# Side-chain swaps in a minibinder against a Blastopirellula marina DUF1877 protein

The target was a DUF1877 domain-containing protein from the bacterium Blastopirellula marina, and the sequence used may represent a single domain of it. Its binding site combined a largely hydrophobic patch of strands with the neighboring helices and loops.

Target sequence: MGVRASLTEISPDAFEQIASGGEPELKDGKRHALDKAWYDYYWMTGSGAAPLKKAITGDCLHPQSSQTLEQFYAGSHDYYAGFASPRFVLELANALSGLTYPDLKQTFAENDRELRDYDWEAFQVLQSAYVEAAAAGNGLMILIA

Starting binder, 93 residues: MRVVDFRVYLFYVPAADFFSALVTLTIRRADGSEKYIYIYLPRFPGMSLREARRVERRIRVRVREYLRRYADEDVERLERDIREIMRRVVEER

Structure prediction before any mutation:
């Protein structure tokens, strides 16, 4: 069993419903699945690291989500659940599009990690999720368990 | 079709100091492909995180029991029944 992440596109209307306590339409949202590799982005620091951590966290719709995220990475909580607004998705899509293979390799090296092929492939999925969602004008629902 | 996994997630929504709950189902189709179903219960009243965790656990238990007995192929009934389970757990808290 490995940690899996999914980023599922949600419409602007669905995001507004979630944020206001209403009932969102979540049927048939495009799902981007990521393996364990991007799970480590939470702990990374240095050049280029901030967009990676933000991308797997989302907007943090509320302060208690930050507590839940911390508990998840500390091993005392079973999952993370968050949202990225359409505006946040657009901003992150731009930031992630600016990260090249050498940039990511440097970030990994600054964290005493070798960038492997599967790490790069996982990043490309994360980048594509944000870029595609941004092009559609969508937000993202982020589930990590 | 076959339900091969389900998960229960809590969300805290600060705009009105409430929790929401999400049940996700992973369905394996006959052709081996997977379908993902999202059943969202909006806002339930502000409560402590500890209370919300109890609600989450009850949802998980009752959904598991329901799925163990579920033999139908009607996805709309599946969604409707699970949403009702979630609603009742929140109302009973």
């Amino acid at each position: 069993m490995g940690v899996r992440a999914s980023l599922t596109e949600i419409s602007p209307d669905a995001f507004e419903q979630i944020a206001s306590g209403g009932e969102p339409e979540l049927k048939d949202g495009k799902r981007h699945a990521l393996d364990k590799a991007w799970y480590d982005y939470y702990w990374m620091t240095g050049s280029g690291a901030a967009p990676l951590k933000k991308a797997i966290t989302g907007d943090c719709l509320h302060p208690q989500s930050s507590q839940t995220l911390e508990q998840f990475y500390a091993g005392s909580h079973d999952y993370y659940a968050g949202f990225a607004s359409p505006r946040f998705v657009l901003e992150l899509a731009n930031a992630l599009s600016g990260l090249t293979y050498p940039d990511l390799k440097q970030t990994f090296a600054e964290n005493d990690r070798e960038l492997r092929d599967y790490d790069w492939e996982a990043f490309q999925v994360l980048q594509s999720a944000y870029v595609e969602a941004a092009a559609a004008g969508n937000g993202l629902m982020i589930l990590i368990a | 079709m076959r339900v091969v996994d389900f998960r229960v997630y809590l969300f805290y929504v600060p705009a009105a100091d409430f929790f929401s709950a999400l049940v996700t189902l992973t369905i394996r189709r006959a052709d081996g492909s997977e379908k993902y179903i999202y059943i969202y219960l909006p806002r339930f009243p502000g409560m402590s995180l500890r209370e919300a965790r109890r609600v989450e656990r009850r949802i998980r238990v009752r959904v598991r029991e329901y799925l163990r007995r579920y033999a139908d192929e009607d996805v709309e009934r599946l969604e409707r029944d699970i949403r009702e389970i979630m609603r009742r757990v929140v109302e009973e808290r």

All structures and effects on binding described here were computed, and none was measured in a laboratory. Each variant was built on the best design so far, called the current lead, and compared with it.

## The rim around the target's P24 and the loop around its D78

The first variant swapped P to T at position 42, in a binder loop, and was predicted to bind about as well as the starting design. The proline had rested against the target's G22 and E23. Threonine shifted toward G21 and G22 and hydrogen-bonded to their backbone, while the binder's F18 lost touch with the target's S20. The new bonds brought no net gain, and the swap was not kept.

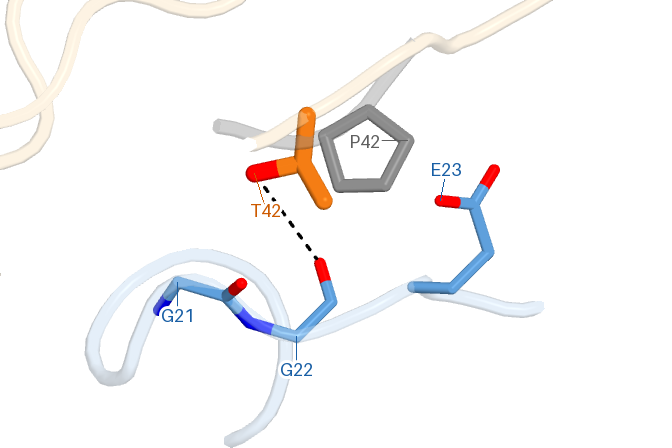
P to T at position 42 beside the target's G21, G22 and E23, with the old side chain in gray, the new one in orange and target residues in blue. Here and below, any dashes link polar atoms that lie close in one sampled model; the text goes by what most predictions agree on, which may be fewer bonds.

Swapping Y to F at position 40, in the third strand, together with R to L at position 83, in the second helix, was predicted to be harmless but no improvement. F40 met the target's I18, P24 and L26 just as the tyrosine had, whereas L83 gave up a salt bridge with the target's E23. Neither the hydroxyl nor the bridge appeared essential, and the lead was unchanged.

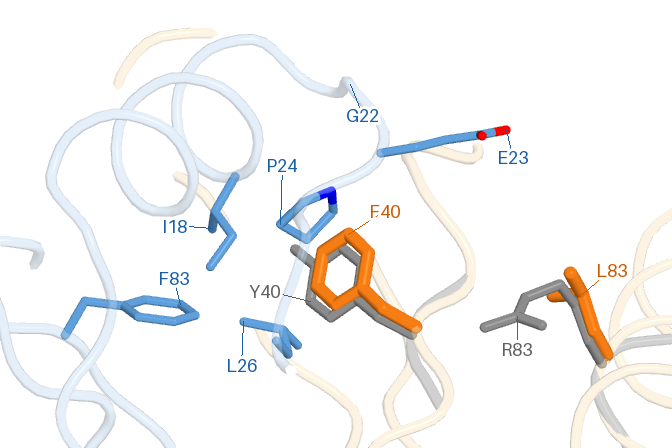
Y to F at position 40 and R to L at position 83, with target residues including I18, E23, P24 and L26.

With E to R at position 56, in the first helix, the design was predicted to bind better. The glutamate had lain against the target's Y79 and hydrogen-bonded to it. Arginine lost that bond but stayed against Y79 and formed a salt bridge with the target's D78, while the binder's Y40 drew away from the target's L26. Removing a negative charge near D78 and supplying a positive one could both have helped. This variant became the current lead.

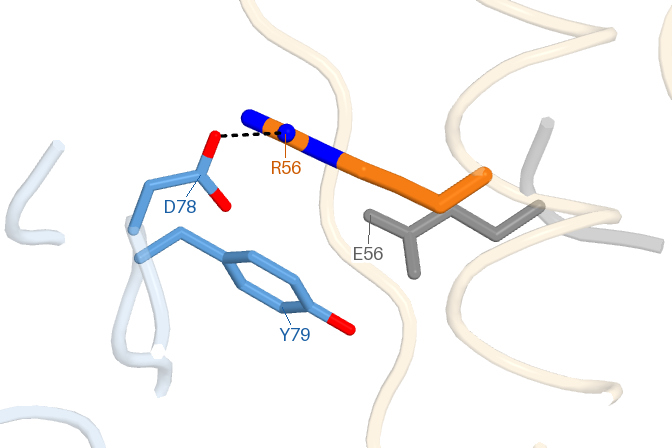
E to R at position 56, with the target's D78 and Y79.

## The hydrophobic patch and its borders

The next variant combined L to F at position 22, in the second strand, with R to L at position 43, in a loop, and was predicted to bind far worse. F22 retained the leucine's contacts with the target's M141 and L143 and also reached L26. L43 lost the arginine's contact with the target's G21 and its hydrogen bond to the backbone of S20, and the binder's Y36 lost a bond to the target's R31. Crowding by the ring or the loss of a loop anchor might have been responsible. Both swaps were discarded.

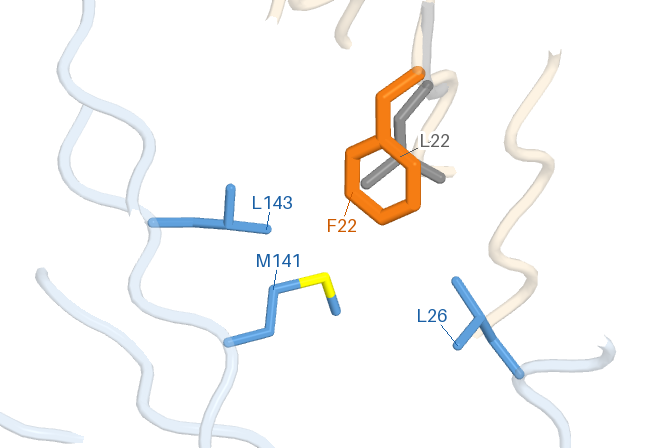
L to F at position 22, with the target's L26, M141 and L143.

F to Y at position 11, in the first strand, paired with Y to F at position 40, was computed to be unfavorable. Y11 remained against the target's F83 but traded A81 for I18, and F40 added L26 to its contacts with the target's I18 and P24. Since F40 had been tolerated in an earlier pair, a hydroxyl in the nonpolar surroundings of position 11 was the likelier cause, although it was not tested alone. The lead stood.

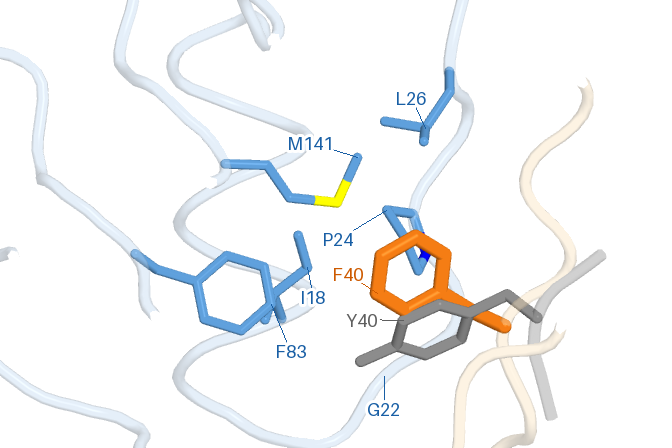
Y to F at position 40, with target residues including I18, P24, L26 and M141.

Changing R to Y at position 53, in the first helix, left predicted binding essentially unchanged. The arginine had only grazed the target's S76 and H77, whereas tyrosine lay against H77 and hydrogen-bonded to it. The closer fit yielded no evident advantage and was not carried forward.

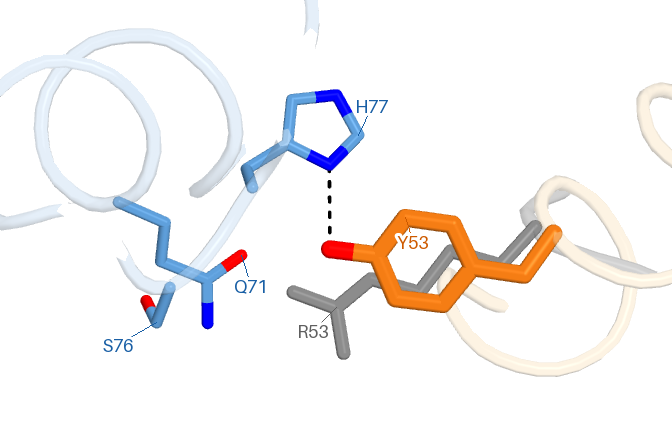
R to Y at position 53, with the target's Q71, S76 and H77.

## The binder's first strand, adjoining loop and first helix

Y to F at position 9, in the first strand, and A to R at position 15, in the following loop, were together predicted to be helpful. F9 kept the tyrosine's contacts with the target's Y79, Y80, A81, L143 and A145 and added I144. Where alanine had made no lasting contact, R15 formed a salt bridge with the target's E16 and lay against A19, with a hydrogen bond between their backbones. The loop also resettled, with the binder's V13 replacing its F18 against the target's S20 and G21. A nonpolar ring on a nonpolar patch and a positive charge beside an acid both made chemical sense, but their contributions could not be separated. The pair entered the current lead.

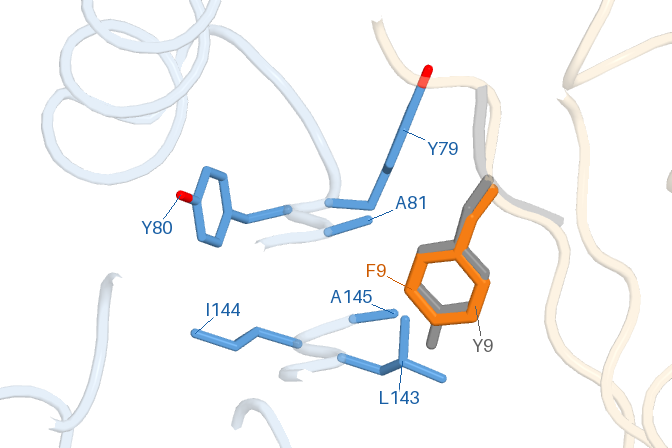
Y to F at position 9, with the target's Y79, Y80, A81, L143, I144 and A145.

A variant with V to I at position 13, in that loop, and R to L at position 56 was predicted to bind much worse. I13 moved from the target's S20 and G21 to A19 and L61, and the binder's neighboring P14 lost the target's I18 and A19. L56 still touched the target's Y79, as the arginine had in this lead, and the binder's R60 picked up a salt bridge with D78. The bulkier residue may have displaced the loop, but either swap could have contributed, and neither was kept.

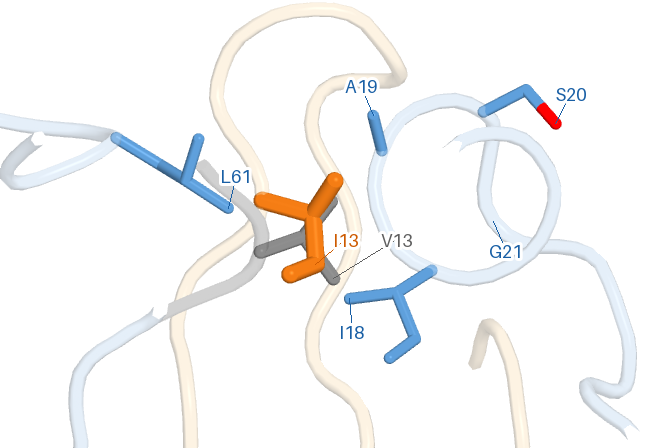
V to I at position 13, with the target's I18, A19, S20, G21 and L61.

On its own, R to V at position 56 was computed to be strongly unfavorable. Valine, short and branched, lost the contact with the target's Y79. Farther away, the binder's F9 lost the target's Y80, and its V13 slid from S20 and G21 to A19. The loop could therefore shift without any swap of its own, and position 56 seemed to influence how the whole binder sat. Arginine was retained.

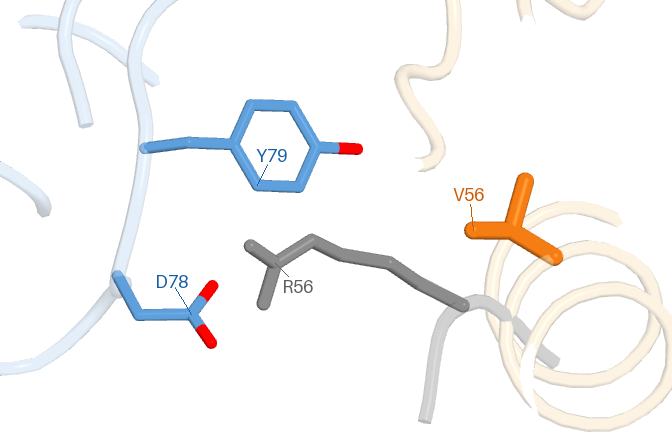
R to V at position 56, with the target's D78 and Y79.

The combination of L to F at position 10, in the first strand, and L to E at position 49, in the first helix, was predicted to be harmful. F10 preserved the backbone hydrogen bond to the target's Y79. E49 gave up the leucine's contact with the target's Q67 and only brushed H77, and the binder's F9 and V13 again lost contacts. A charge may have suited position 49 poorly, though the added bulk at position 10 could not be excluded as a cause. The variant was dropped.

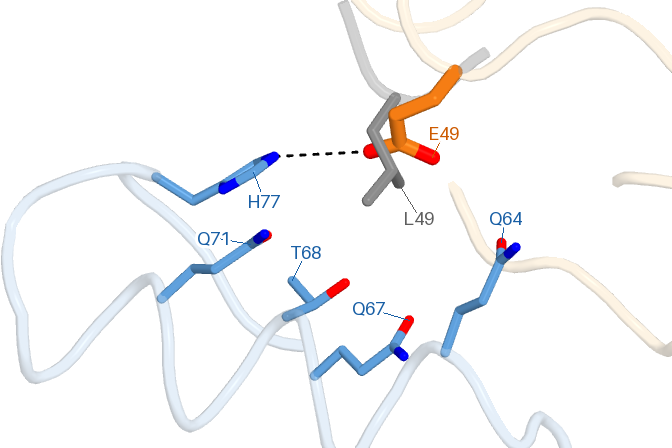
L to E at position 49, with the target's Q64, Q67, T68, Q71 and H77.

## The strand edge near the target's R4 and R31

After a swap of T to E at position 24, in the second strand, the design was predicted to bind better. Threonine had scarcely reached the target's L143, while glutamate formed a salt bridge with the target's R31. The binder's R7 also settled against the target's R4, hydrogen-bonding to its backbone and to S6. The new acid plausibly offset the positive charge in this corner, letting R7 approach. This variant took over as the current lead.

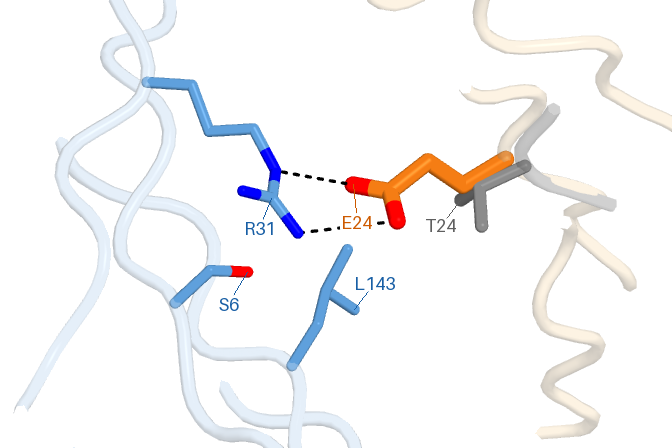
T to E at position 24, with the target's S6, R31 and L143.

Y to W at position 36, in the third strand, was computed to be neutral. Both rings lay against the target's R31, as aromatic groups often do with arginine, and the larger one found no new partner. Tyrosine stayed.

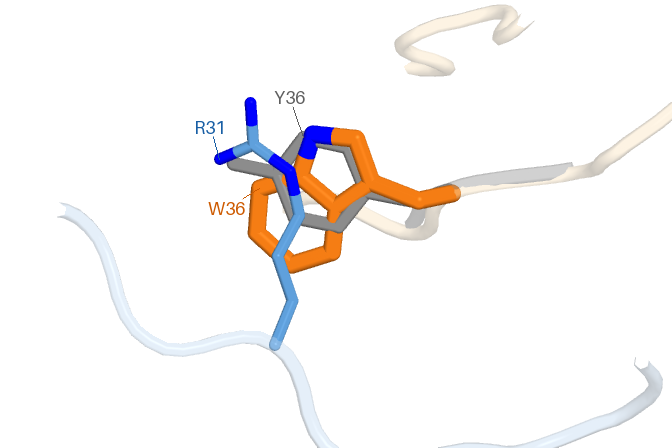
Y to W at position 36, with the target's R31.

Predicted binding also changed little with F to W at position 6, in the first strand. Both residues made only glancing contact with the target's R4, so this position probably lay outside the working interface. The swap was not adopted.

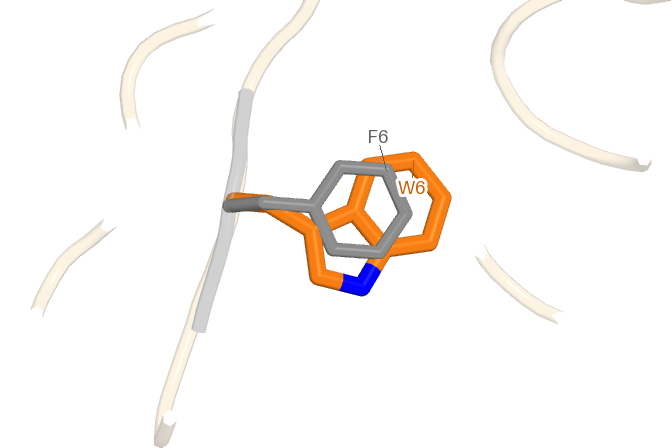
F to W at position 6, with no target residue close enough to be drawn.

## Contacts around the target's Y79 and the neighboring strands

R to L at position 56, this time alone, was predicted to bind worse than the current lead. Leucine stayed against the target's Y79 but could not keep the salt bridge with D78, and a replacement bridge from the binder's R60 did not make up the deficit. The binder's R7, F9 and Y12 also lost contacts with the target's R4, I144 and Q64, respectively. Touching Y79 was apparently not enough, and the swap was rejected.

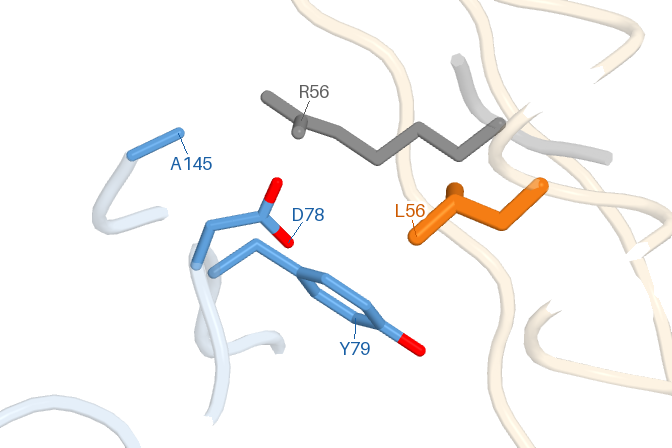
R to L at position 56, with the target's D78, Y79 and A145.

The swap of F to V at position 9 was predicted to be harmful. Valine held on to the target's Y79 and A81 but no longer reached Y80, L143, I144 or A145. Hydrophobic character alone seemed insufficient without a ring large enough to span the patch, so phenylalanine remained.

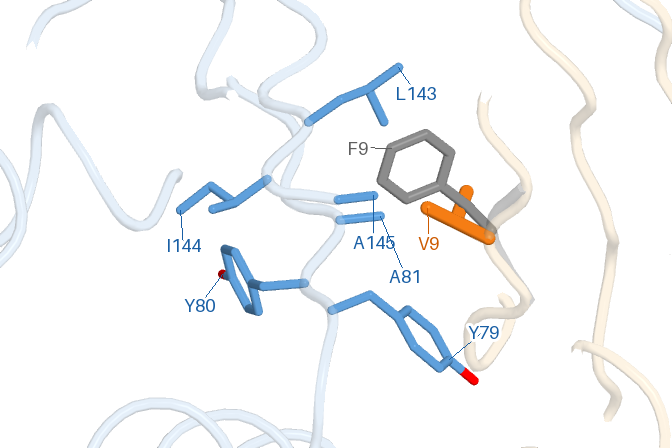
F to V at position 9, with the target's Y79, Y80, A81, L143, I144 and A145.

For R to Q at position 56, predicted binding was about level with the lead, which stayed in place. Glutamine lay against the target's Y79 without a salt bridge to D78, so that bridge appeared dispensable. Taken with the glutamate, valine and leucine results, this suggested that the position favored a long, polar side chain without a negative charge.

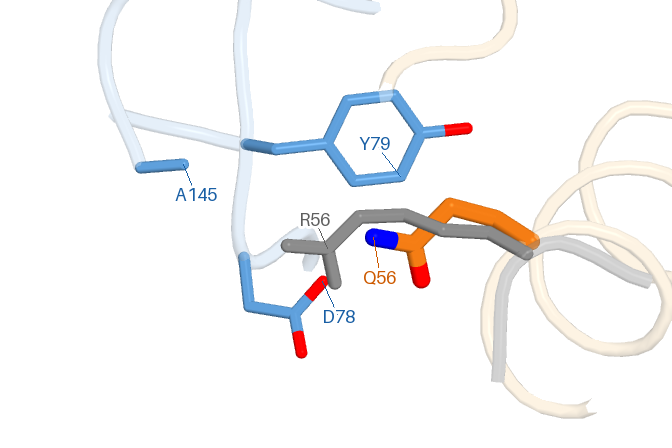
R to Q at position 56, with the target's D78, Y79 and A145.

R to K at position 7, in the first strand, combined with V to N at position 13, was computed to be unfavorable. Despite the nearby positive charges of the target's R4 and R31, the arginine had hydrogen-bonded to S6 and to the backbone of R4 and L143. Lysine merely touched the target's A145, and the binder's D5 lost its salt bridge with R4. N13 exchanged contact with the target's S20 and G21 for a hydrogen bond to the backbone of A19. Lysine's inability to reproduce the arginine's bonding was a plausible cause, but the loop swap confounded it. Neither was kept.

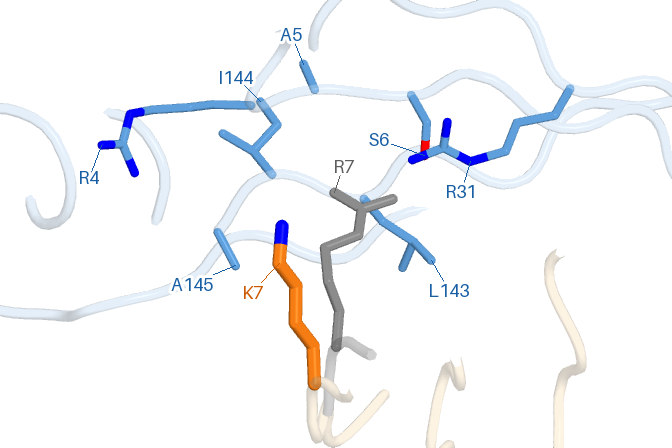
R to K at position 7, with target residues including R4, S6, R31, L143 and A145.

L to N at position 10 was predicted to be harmless, without improving on the lead. Leucine had bonded to the target's Y79 through its backbone, and asparagine both hydrogen-bonded to Y79 and lay against it. The binder's R53 gained a bond to the backbone of the target's S76. Position 10 did not seem to need a hydrophobic side chain, but the swap was not retained.

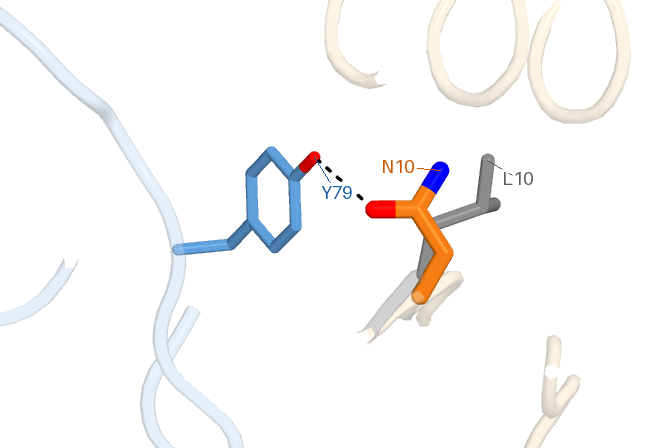
L to N at position 10, with the target's Y79.

## What the target favored in a binder

The best design overall carried Y to F at position 9, A to R at position 15, T to E at position 24 and E to R at position 56. It was predicted to bind far better than the starting design, and its interface was modelled with confidence.

Final sequence: MRVVDFRVFLFYVPRADFFSALVELTIRRADGSEKYIYIYLPRFPGMSLREARRVRRRIRVRVREYLRRYADEDVERLERDIREIMRRVVEER

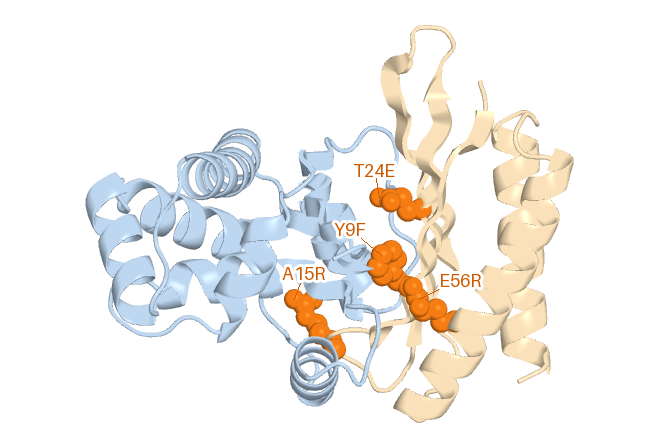
The whole final complex, with the target in pale blue, the binder in pale orange and the side chains that differ from the start as orange spheres.

The predictions favored a hydrophobic center, with a large ring at binder position 9 spanning the target's Y79 to A81 and L143 to A145. The binder's F11, L22, Y38 and Y40 covered the adjoining surface, including the target's F83, M141 and I18. Around this center, the preferred residues were an acid at position 24 facing the target's R31 and a long polar residue, arginine or glutamine, at position 56 beside the target's D78 and Y79. The binder's R15 near the target's E16, and its R7 near R4 and S6, also belonged to the favored arrangement, though neither was tested alone.

The predictions argued against valine at position 9 and against glutamate, leucine or especially valine at position 56. Swaps at positions 7, 11, 13, 22, 43 and 49, and phenylalanine at position 10, were unfavorable only as members of pairs, and so warranted caution rather than exclusion. Larger rings at positions 6 and 36 and extra hydrogen bonds at positions 42 and 53 brought no predicted gain.